# Nanobody substitutions at the interface with a DUF86 domain-containing protein

Target, a DUF86 domain-containing protein: MSKRGDVEFLRDIQEAIRRIRSYIEDMSYNGFLKDLKTEDAVVRNIEIIGEAVKNLSLDFKEKHDKIEWKKIAGTRDKIIHFYFGVNWDIVWDIIKNRLPVLEEEIQRLIEKEFEGVR

Starting nanobody, numbered sequentially along the chain: QVQLQESGGGLEQAGDSLRLSCAASGLTSSIKASGWFRQAPGKEREFVAYIRNDDGITYYTNSVKGRFTISRDNAKNTVYLQMNSLKPEDTAVYYCARIRGGFWYPTSPDDEYWGQGTQVTVSS

In silico complex, binder last:
């Protein structure tokens, strides 16, 4: 896979994060739990992030192995339980407390590795 | 397996500065990142600052950018939070976290170690 392919997947991750942030803007956790459309939209964008990570080249992910690519790609499996549905406590912690770090990581990777494509 | 000792909390006035410390002992070679979280009365615990141990890259929640600085002293296995320009809204119990299994989500209690917390109170 070319380096151009990797930057496109990184930009897909950025867009999915931007959408999640927009969806939950000014929302409390209790409000989130009652908003079924927002819940569905958030889970879909978490899946989009995971799929984009799976499409990143192995060489790229090995070069940047400080990022937890495997955990990020497996987020859907972590948050969905066959018998109990979605674990919204985990979803909420990810989108409020973990995504901001990932967003900056992805931005720094784009700047560092794809200077001519910014 | 990792023991954390937080210190430096106290009562301050708005505009003052305070430095929190979090010393770690035990099997600290497995720690990959460190962070500070806080919990104000009646609110959820929230992320404040995070530093990766191997490259020192830092991250901050928006409400503290430009005012707080996370740093580390590898020789002392200690992480600091320098809090400048304190506001009453910074009043909270501050918790140090040390992360072995990575930041994205914990998979077991052994992937994250937490301090007992130190109170920071900022009066107007």
């Amino acid at each position: 896979m070319s380096k151009r392919g990797d930057v496109e997947f990184l930009r897909d991750i950025q867009e999915a994060i931007r959408r999640i942030r927009s969806y939950i803007e000014d929302m409390s956790y209790n409000g989130f739990l009652k908003d079924l459309k927002t819940e569905d939209a958030v889970v879909r964008n978490i899946e989009i992030i995971g799929e984009a990570v799976k499409n990143l080249s192995l060489d790229f992910k090995e070069k940047h192995d400080k990022i937890e690519w495997k955990k990020i790609a497996g987020t859907r499996d972590k948050i969905i339980h066959f018998y109990f549905g979605v674990n919204w406590d985990i979803v909420w912690d990810i989108i409020k407390n973990r995504l901001p770090v990932l967003e900056e990581e992805i931005q720094r990777l784009i700047e560092k590795e794809f200077e001519g494509v910014r | 397996q990792v023991q954390l000792q937080e210190s430096g909390g106290g009562l301050e006035q708005a505009g003052d500065s305070l430095r929190l410390s979090c010393a770690a002992s035990g099997l600290t070679s497995s720690i990959k990142a460190s962070g500070w979280f806080r919990q104000a009365p009646g609110k959820e615990r929230e992320f404040v600052a995070y530093i990766r141990n191997d490259d020192g890259i830092t991250y901050y929640t928006n409400s503290v950018k430009g005012r707080f600085t996370i740093s580390r002293d590898n020789a002392k296995n200690t992480v600091y939070l320098q809090m400048n320009s304190l506001k009453p809204e910074d009043t909270a119990v501050y918790y140090c976290a040390r992360i072995r299994g990575g930041f994205w989500y914990p998979t077991s209690p052994d992937d994250e170690y937490w301090g007992q917390g130190t109170q920071v109170t900022v009066s107007s």

All structures and binding changes described here were computational predictions, not laboratory measurements.

## CDR2 and the target's Lys66 and Glu105

For the first candidate, Asp54Gln + Gly101Ser, the predicted binding outlook was negative. In the starting design, CDR2 Asp54 formed a salt bridge with target Lys66, and the backbone of CDR3 Gly101 hydrogen-bonded to target Lys71. Glutamine removed the charge and serine added a small side chain, but without a reliable pose the decline could not be traced to either. The starting design remained the incumbent.

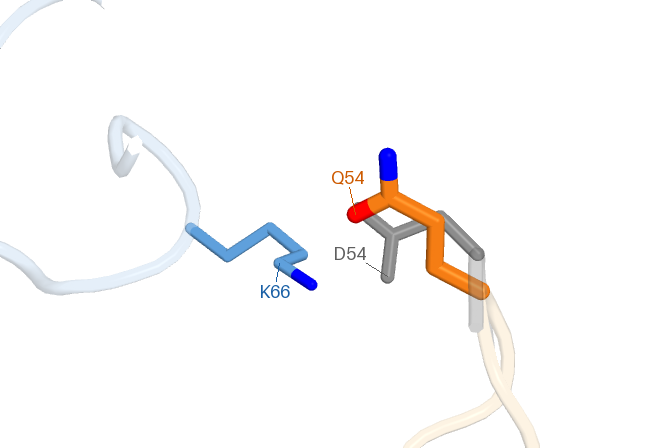
Asp54Gln beside target Lys66, with the old side chain in gray, the new one in orange and target residues in blue. The close-ups each come from a single predicted structure, whose polar contacts are dashed; the discussion ignores those that don't recur across predictions.

With Asp54Tyr + Ile57Val, the target was predicted to be held more weakly. Tyrosine put a bulky, neutral ring in place of the carboxylate facing target Lys66, while valine shortened a CDR2 side chain that only grazed target Arg108. The new contacts were uncertain, and neither substitution was kept.

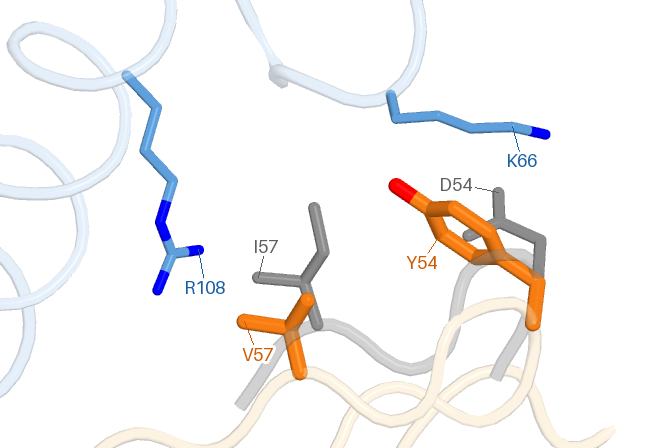
Asp54Tyr + Ile57Val with target Lys66 and Arg108.

When Arg52Glu + Tyr59Asp was introduced, the computed verdict was severe impairment. In CDR2, Arg52 had formed a salt bridge with target Glu105, and Tyr59 had hydrogen-bonded to the same glutamate while lying against the helical residues Val101, Glu104, Glu105 and Arg108. No dependable pose emerged, but placing acids beside an acidic patch plausibly caused repulsion, compounded by the loss of the ring. The pair was discarded.

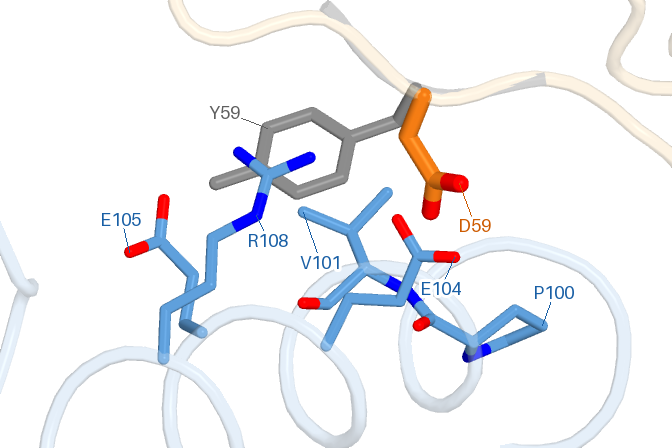
Tyr59Asp, overlaid on the incumbent's pose, with target Pro100, Val101, Glu104, Glu105 and Arg108.

## CDR3 and the edge of CDR2

For Gly101Leu + Tyr105Lys, the model expected binding to fall sharply. Both CDR3 residues had made backbone hydrogen bonds to target Lys71, and Tyr105 had also rested against Lys71 and Lys78. A further positive charge may have been unwelcome between these target lysines, and leucine may have restricted the loop. The candidate could not be placed confidently enough to test either idea and was set aside.

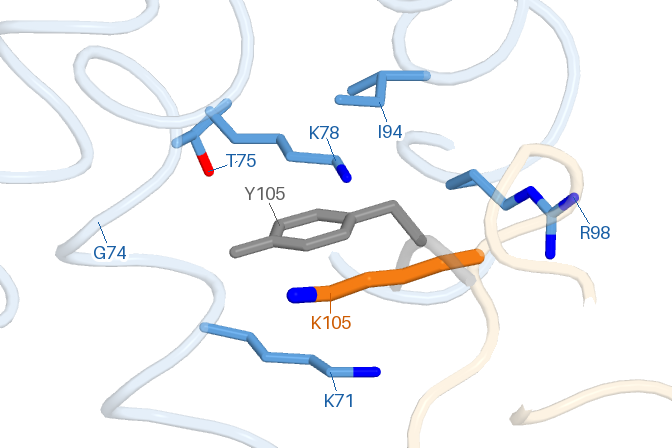
Tyr105Lys, overlaid on the incumbent's pose, with target Lys71, Gly74, Thr75, Lys78, Ile94 and Arg98.

The modelled outlook for Asp55Glu + Pro106Ile was unfavorable. CDR2 Asp55 had only brushed target Lys66, and CDR3 Pro106 had made marginal contact with target Lys78 and Arg98. These slight contacts did not explain the result, and the new pose was uncertain. Losing proline's restraint on the loop was one possibility. The incumbent stood.

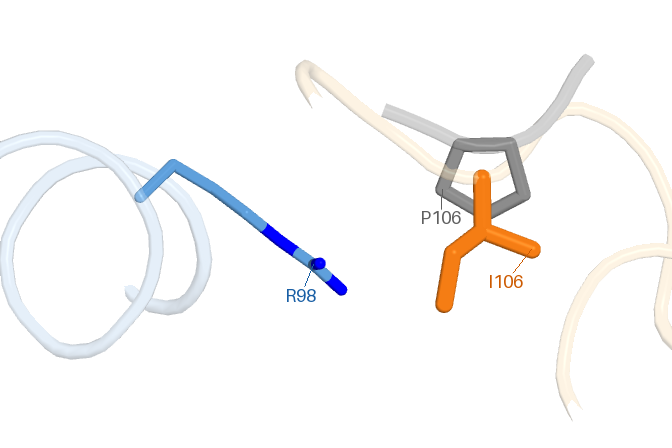
Pro106Ile beside target Arg98.

A weaker hold on the target was predicted for Asp54Asn + Asp55Glu. Both binder positions faced target Lys66. Asparagine kept the size of residue 54 without its charge, and glutamate extended the neighboring acid by a methylene group. No trustworthy pose showed why this combination fared worse, and it was dropped.

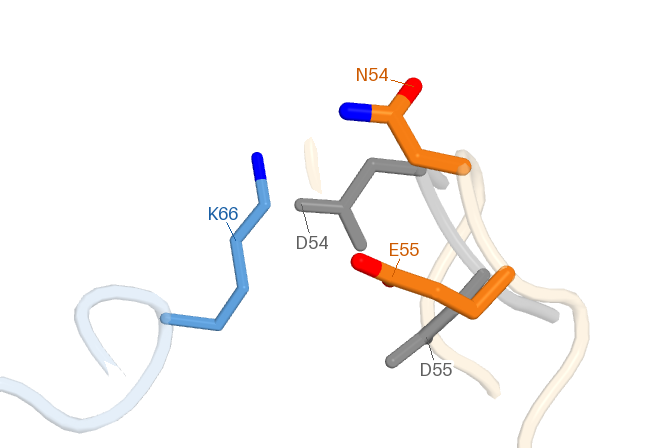
Asp54Asn + Asp55Glu beside target Lys66.

For Asp54Ser + Phe103Ala, the predicted verdict was major impairment. CDR3 Phe103 had lain against target Arg98 and Val101, with its backbone hydrogen-bonded to Glu68 and Arg98. Alanine could in principle keep those bonds but could not cover the same surface. Lost ring packing was therefore a plausible cause, although the pose was unresolved and serine also removed the charge facing target Lys66. Neither substitution was retained.

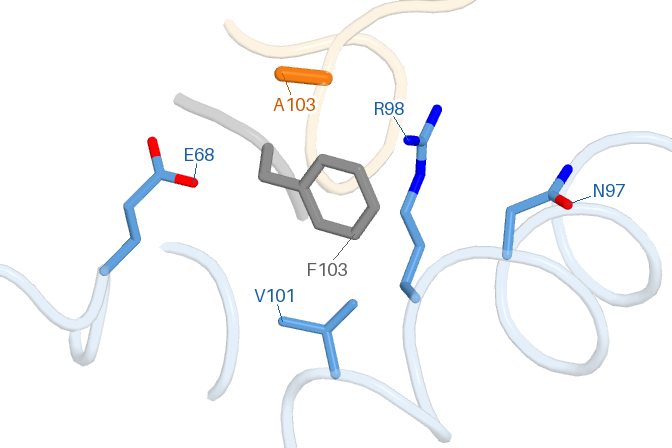
Phe103Ala with target Glu68, Asn97, Arg98 and Val101.

For Asp54Gln + Tyr105Met, the model expected binding to rise. Gln54 still lay against target Lys66, without the salt bridge. Met105 gave up the tyrosine's contacts with target Lys71, stayed against Lys78 and reached Thr75, Ile90 and Ile94, a largely nonpolar patch suited to a flexible, hydrophobic side chain. The binder's Trp104 also gained packing against target Glu68, and Pro106 against target Arg98.

This candidate became the incumbent. The individual contributions were not separated, but the salt bridge at position 54 was evidently dispensable in this setting.

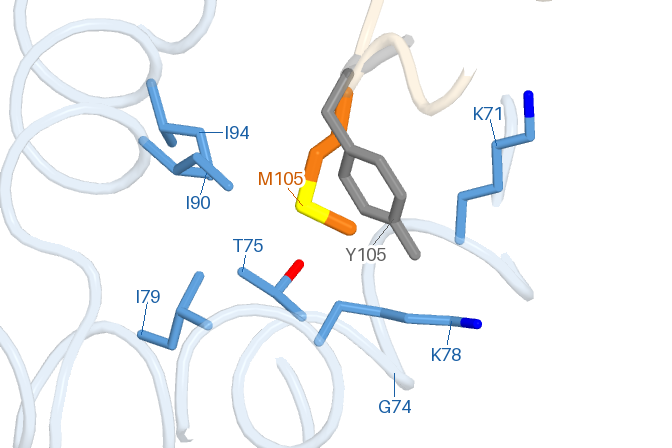
Tyr105Met with target Lys71, Gly74, Thr75, Lys78, Ile79, Ile90 and Ile94.

## The target helix from Arg98 to Arg108

The computed outlook for Arg52Val + Phe103Arg was strongly negative. The incumbent's Arg52 lay against target Lys66 and paired with Glu105, an ionic interaction that valine could not supply. Arginine at binder position 103 replaced the ring covering target Arg98 and Val101 with a charge likely to repel Arg98. No credible pose was obtained and the pair was rejected. As before, replacing either residue accompanied a large predicted loss.

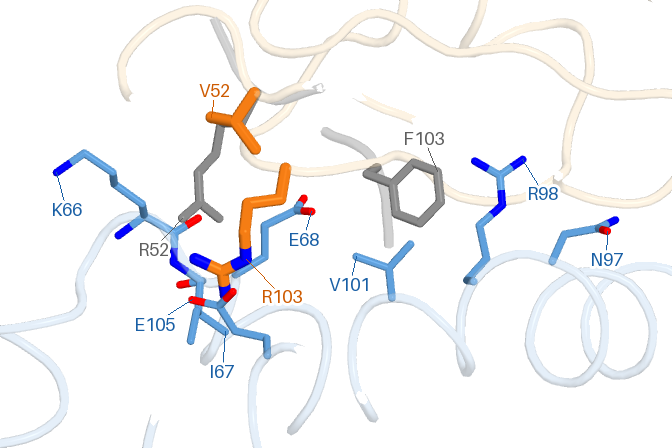
Arg52Val + Phe103Arg, overlaid on the incumbent's pose, with target Lys66, Ile67, Glu68, Asn97, Arg98, Val101 and Glu105.

With Tyr50Arg + Tyr59Met, the target was expected to be held far more weakly. Both CDR2 tyrosines had covered target Val101. Arginine brought a charge to this nonpolar spot, and methionine offered neither a flat ring nor a hydroxyl for target Glu105. Poorer coverage of the helix was a reasonable inference, though the pose was uncertain. Both tyrosines stayed.

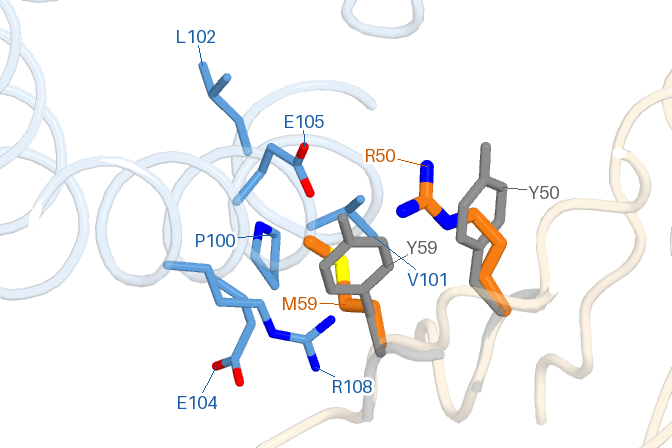
Tyr50Arg + Tyr59Met, overlaid on the incumbent's pose, with target Pro100, Val101, Leu102, Glu104, Glu105 and Arg108.

When Tyr50Lys + Gly101Asn was introduced, the modelled verdict was marked impairment. Lysine again put a charge where the binder's Tyr50 had met target Val101. Asparagine added bulk at a CDR3 position that had engaged target Lys71 through its backbone. Either could have been responsible, and no reliable pose distinguished them. The incumbent was unchanged.

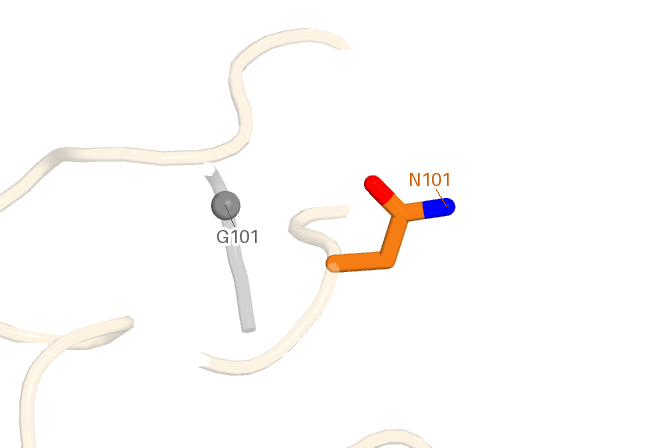
Gly101Asn, overlaid on the incumbent's pose, with no target residue near enough to be drawn.

For Ile57Met + Ile99Ser, the model expected binding to strengthen. Whereas CDR2 Ile57 had scarcely reached target Arg108, Met57 packed against it, as suits a longer, unbranched side chain beside arginine's aliphatic stem. CDR3 position 99 made no persistent target contact as either isoleucine or serine. The new packing offered an explanation, but an indirect effect of Ser99 on the loop could not be excluded. Both substitutions passed into the incumbent.

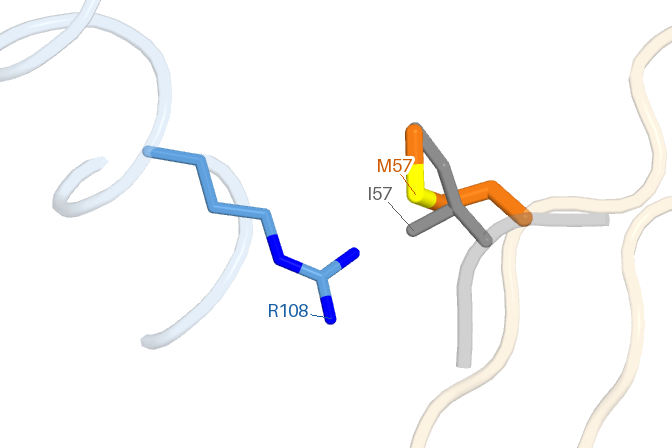
Ile57Met beside target Arg108.

## CDR3 positions near the target's Glu68 and Lys71

The predicted outlook for Asp55Ser + Gly101Arg was very poor. The incumbent's Asp55 now rested against target Lys66, and serine removed its complementary charge. Arginine introduced a long, positive side chain where the binder's backbone met target Lys71. The pose was unresolved, but the result resembled those with leucine and asparagine at position 101, suggesting that the loop tolerated little bulk there. The pair was not adopted.

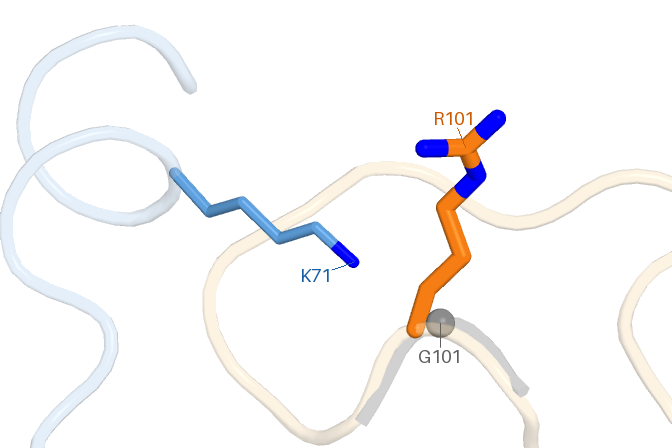
Gly101Arg, overlaid on the incumbent's pose, beside target Lys71.

A much weaker hold on the target was computed for Tyr59Pro + Gly102Val. Proline removed the CDR2 ring that lay along the target helix and its hydrogen bond to Glu105, and may also have distorted the binder's backbone. CDR3 Gly102 had only skimmed target Glu68 and Lys71, but a branched valine could have strained the loop. The candidate lacked a convincing pose and was discarded.

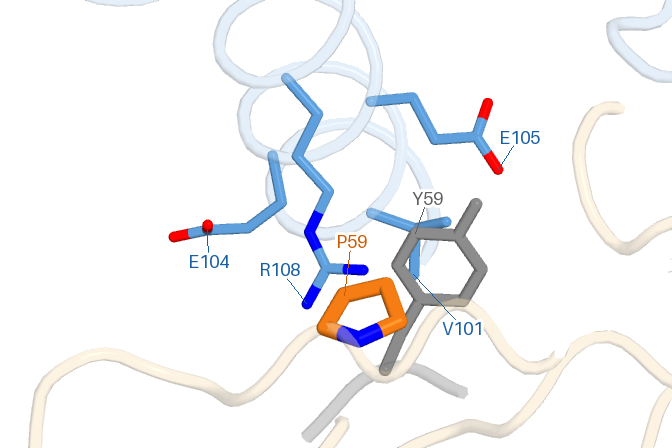
Tyr59Pro with target Val101, Glu104, Glu105 and Arg108.

When Gly101Ser + Met105Tyr was introduced, the predicted verdict was improvement. Ser101 preserved the backbone hydrogen bond to target Lys71. The restored Tyr105 gave up methionine's packing on target Thr75 and Ile94, kept that on Lys78, and lay against Lys71 again. It regained its backbone hydrogen bond to that lysine and also bonded to the lysine's own backbone, which may have anchored CDR3 more firmly. This candidate became the incumbent.

It differed from the unsuccessful first candidate only by Ile57Met + Ile99Ser. That pair thus appeared helpful in both backgrounds, and the early result had not ruled out Gln54 or Ser101.

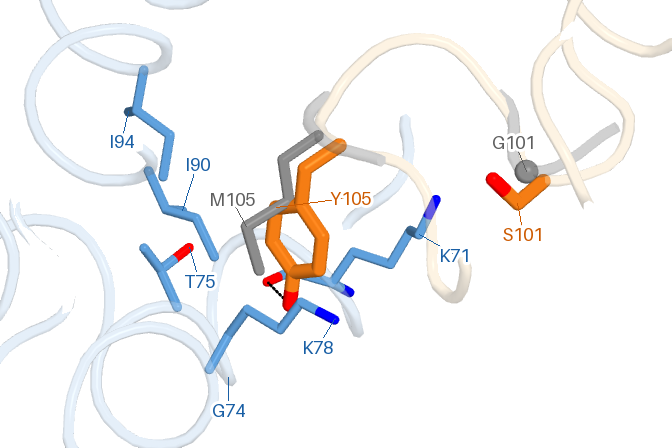
Gly101Ser + Met105Tyr with target Lys71, Gly74, Thr75, Lys78, Ile90 and Ile94.

For Gly102Ser + Pro106Asn, the model expected binding to drop steeply. The binder's Gly102 lay at the fringe of target Glu68 and Lys71, and Pro106 at the fringe of Lys78. Such light contacts did not account for the loss, and no firm pose was found. Because these residues flanked the aromatic stretch from Phe103 to Tyr105, they may have mattered by shaping CDR3. The incumbent was retained.

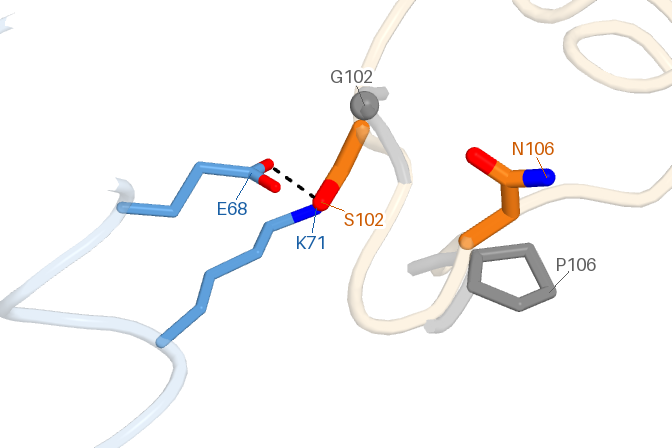
Gly102Ser + Pro106Asn with target Glu68 and Lys71.

## The interface as a whole

The best design carried Asp54Gln + Ile57Met + Ile99Ser + Gly101Ser. It had a confidently modelled interface and was predicted to bind far better than the starting nanobody.

Final sequence: QVQLQESGGGLEQAGDSLRLSCAASGLTSSIKASGWFRQAPGKEREFVAYIRNQDGMTYYTNSVKGRFTISRDNAKNTVYLQMNSLKPEDTAVYYCARSRSGFWYPTSPDDEYWGQGTQVTVSS

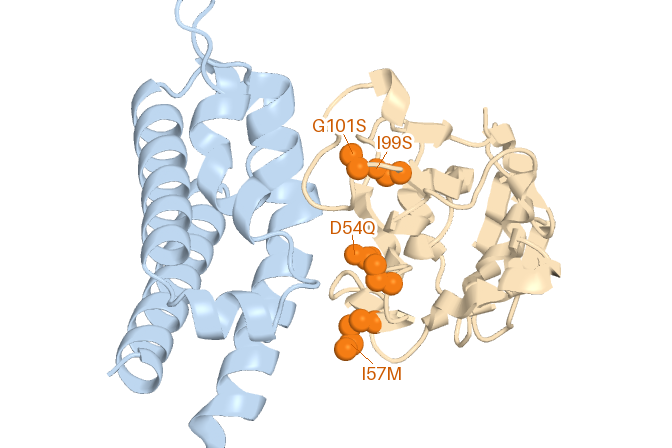
The final complex, with the target in pale blue, the binder in pale orange and side chains that differ from the start as orange spheres.

The predictions favored an aromatic core in CDR3, with Phe103 over target Arg98 and Val101, and Tyr105 against target Lys71 and Lys78. Methionine was also accommodated at binder position 105. Between them, Trp104 packed against target Lys71, Ile72, Ile94, Arg98, Leu99 and Leu102 and hydrogen-bonded to Thr75 and Glu68, although it was never varied.

In CDR2, the favored arrangement had Tyr50 and Tyr59 covering target Val101, positively charged Arg52 and the Tyr59 hydroxyl engaging target Glu105, and flexible Met57 reaching target Arg108. Neutral Gln54 sufficed beside target Lys66. Untested framework contacts completed the site: Phe37 and Phe47 met target Asn97, Glu44 met target Tyr29 and Trp92, and Lys65 paired with target Glu104.

The predictions disfavored acids facing target Glu105, positive charges at binder positions 50, 103 and 105, and loss of the rings at 50, 59 and 103. They also favored keeping binder position 101 as small as glycine or serine and preserving Gly102 and Pro106. Because every candidate combined two substitutions, these preferences remained inferences from paired changes.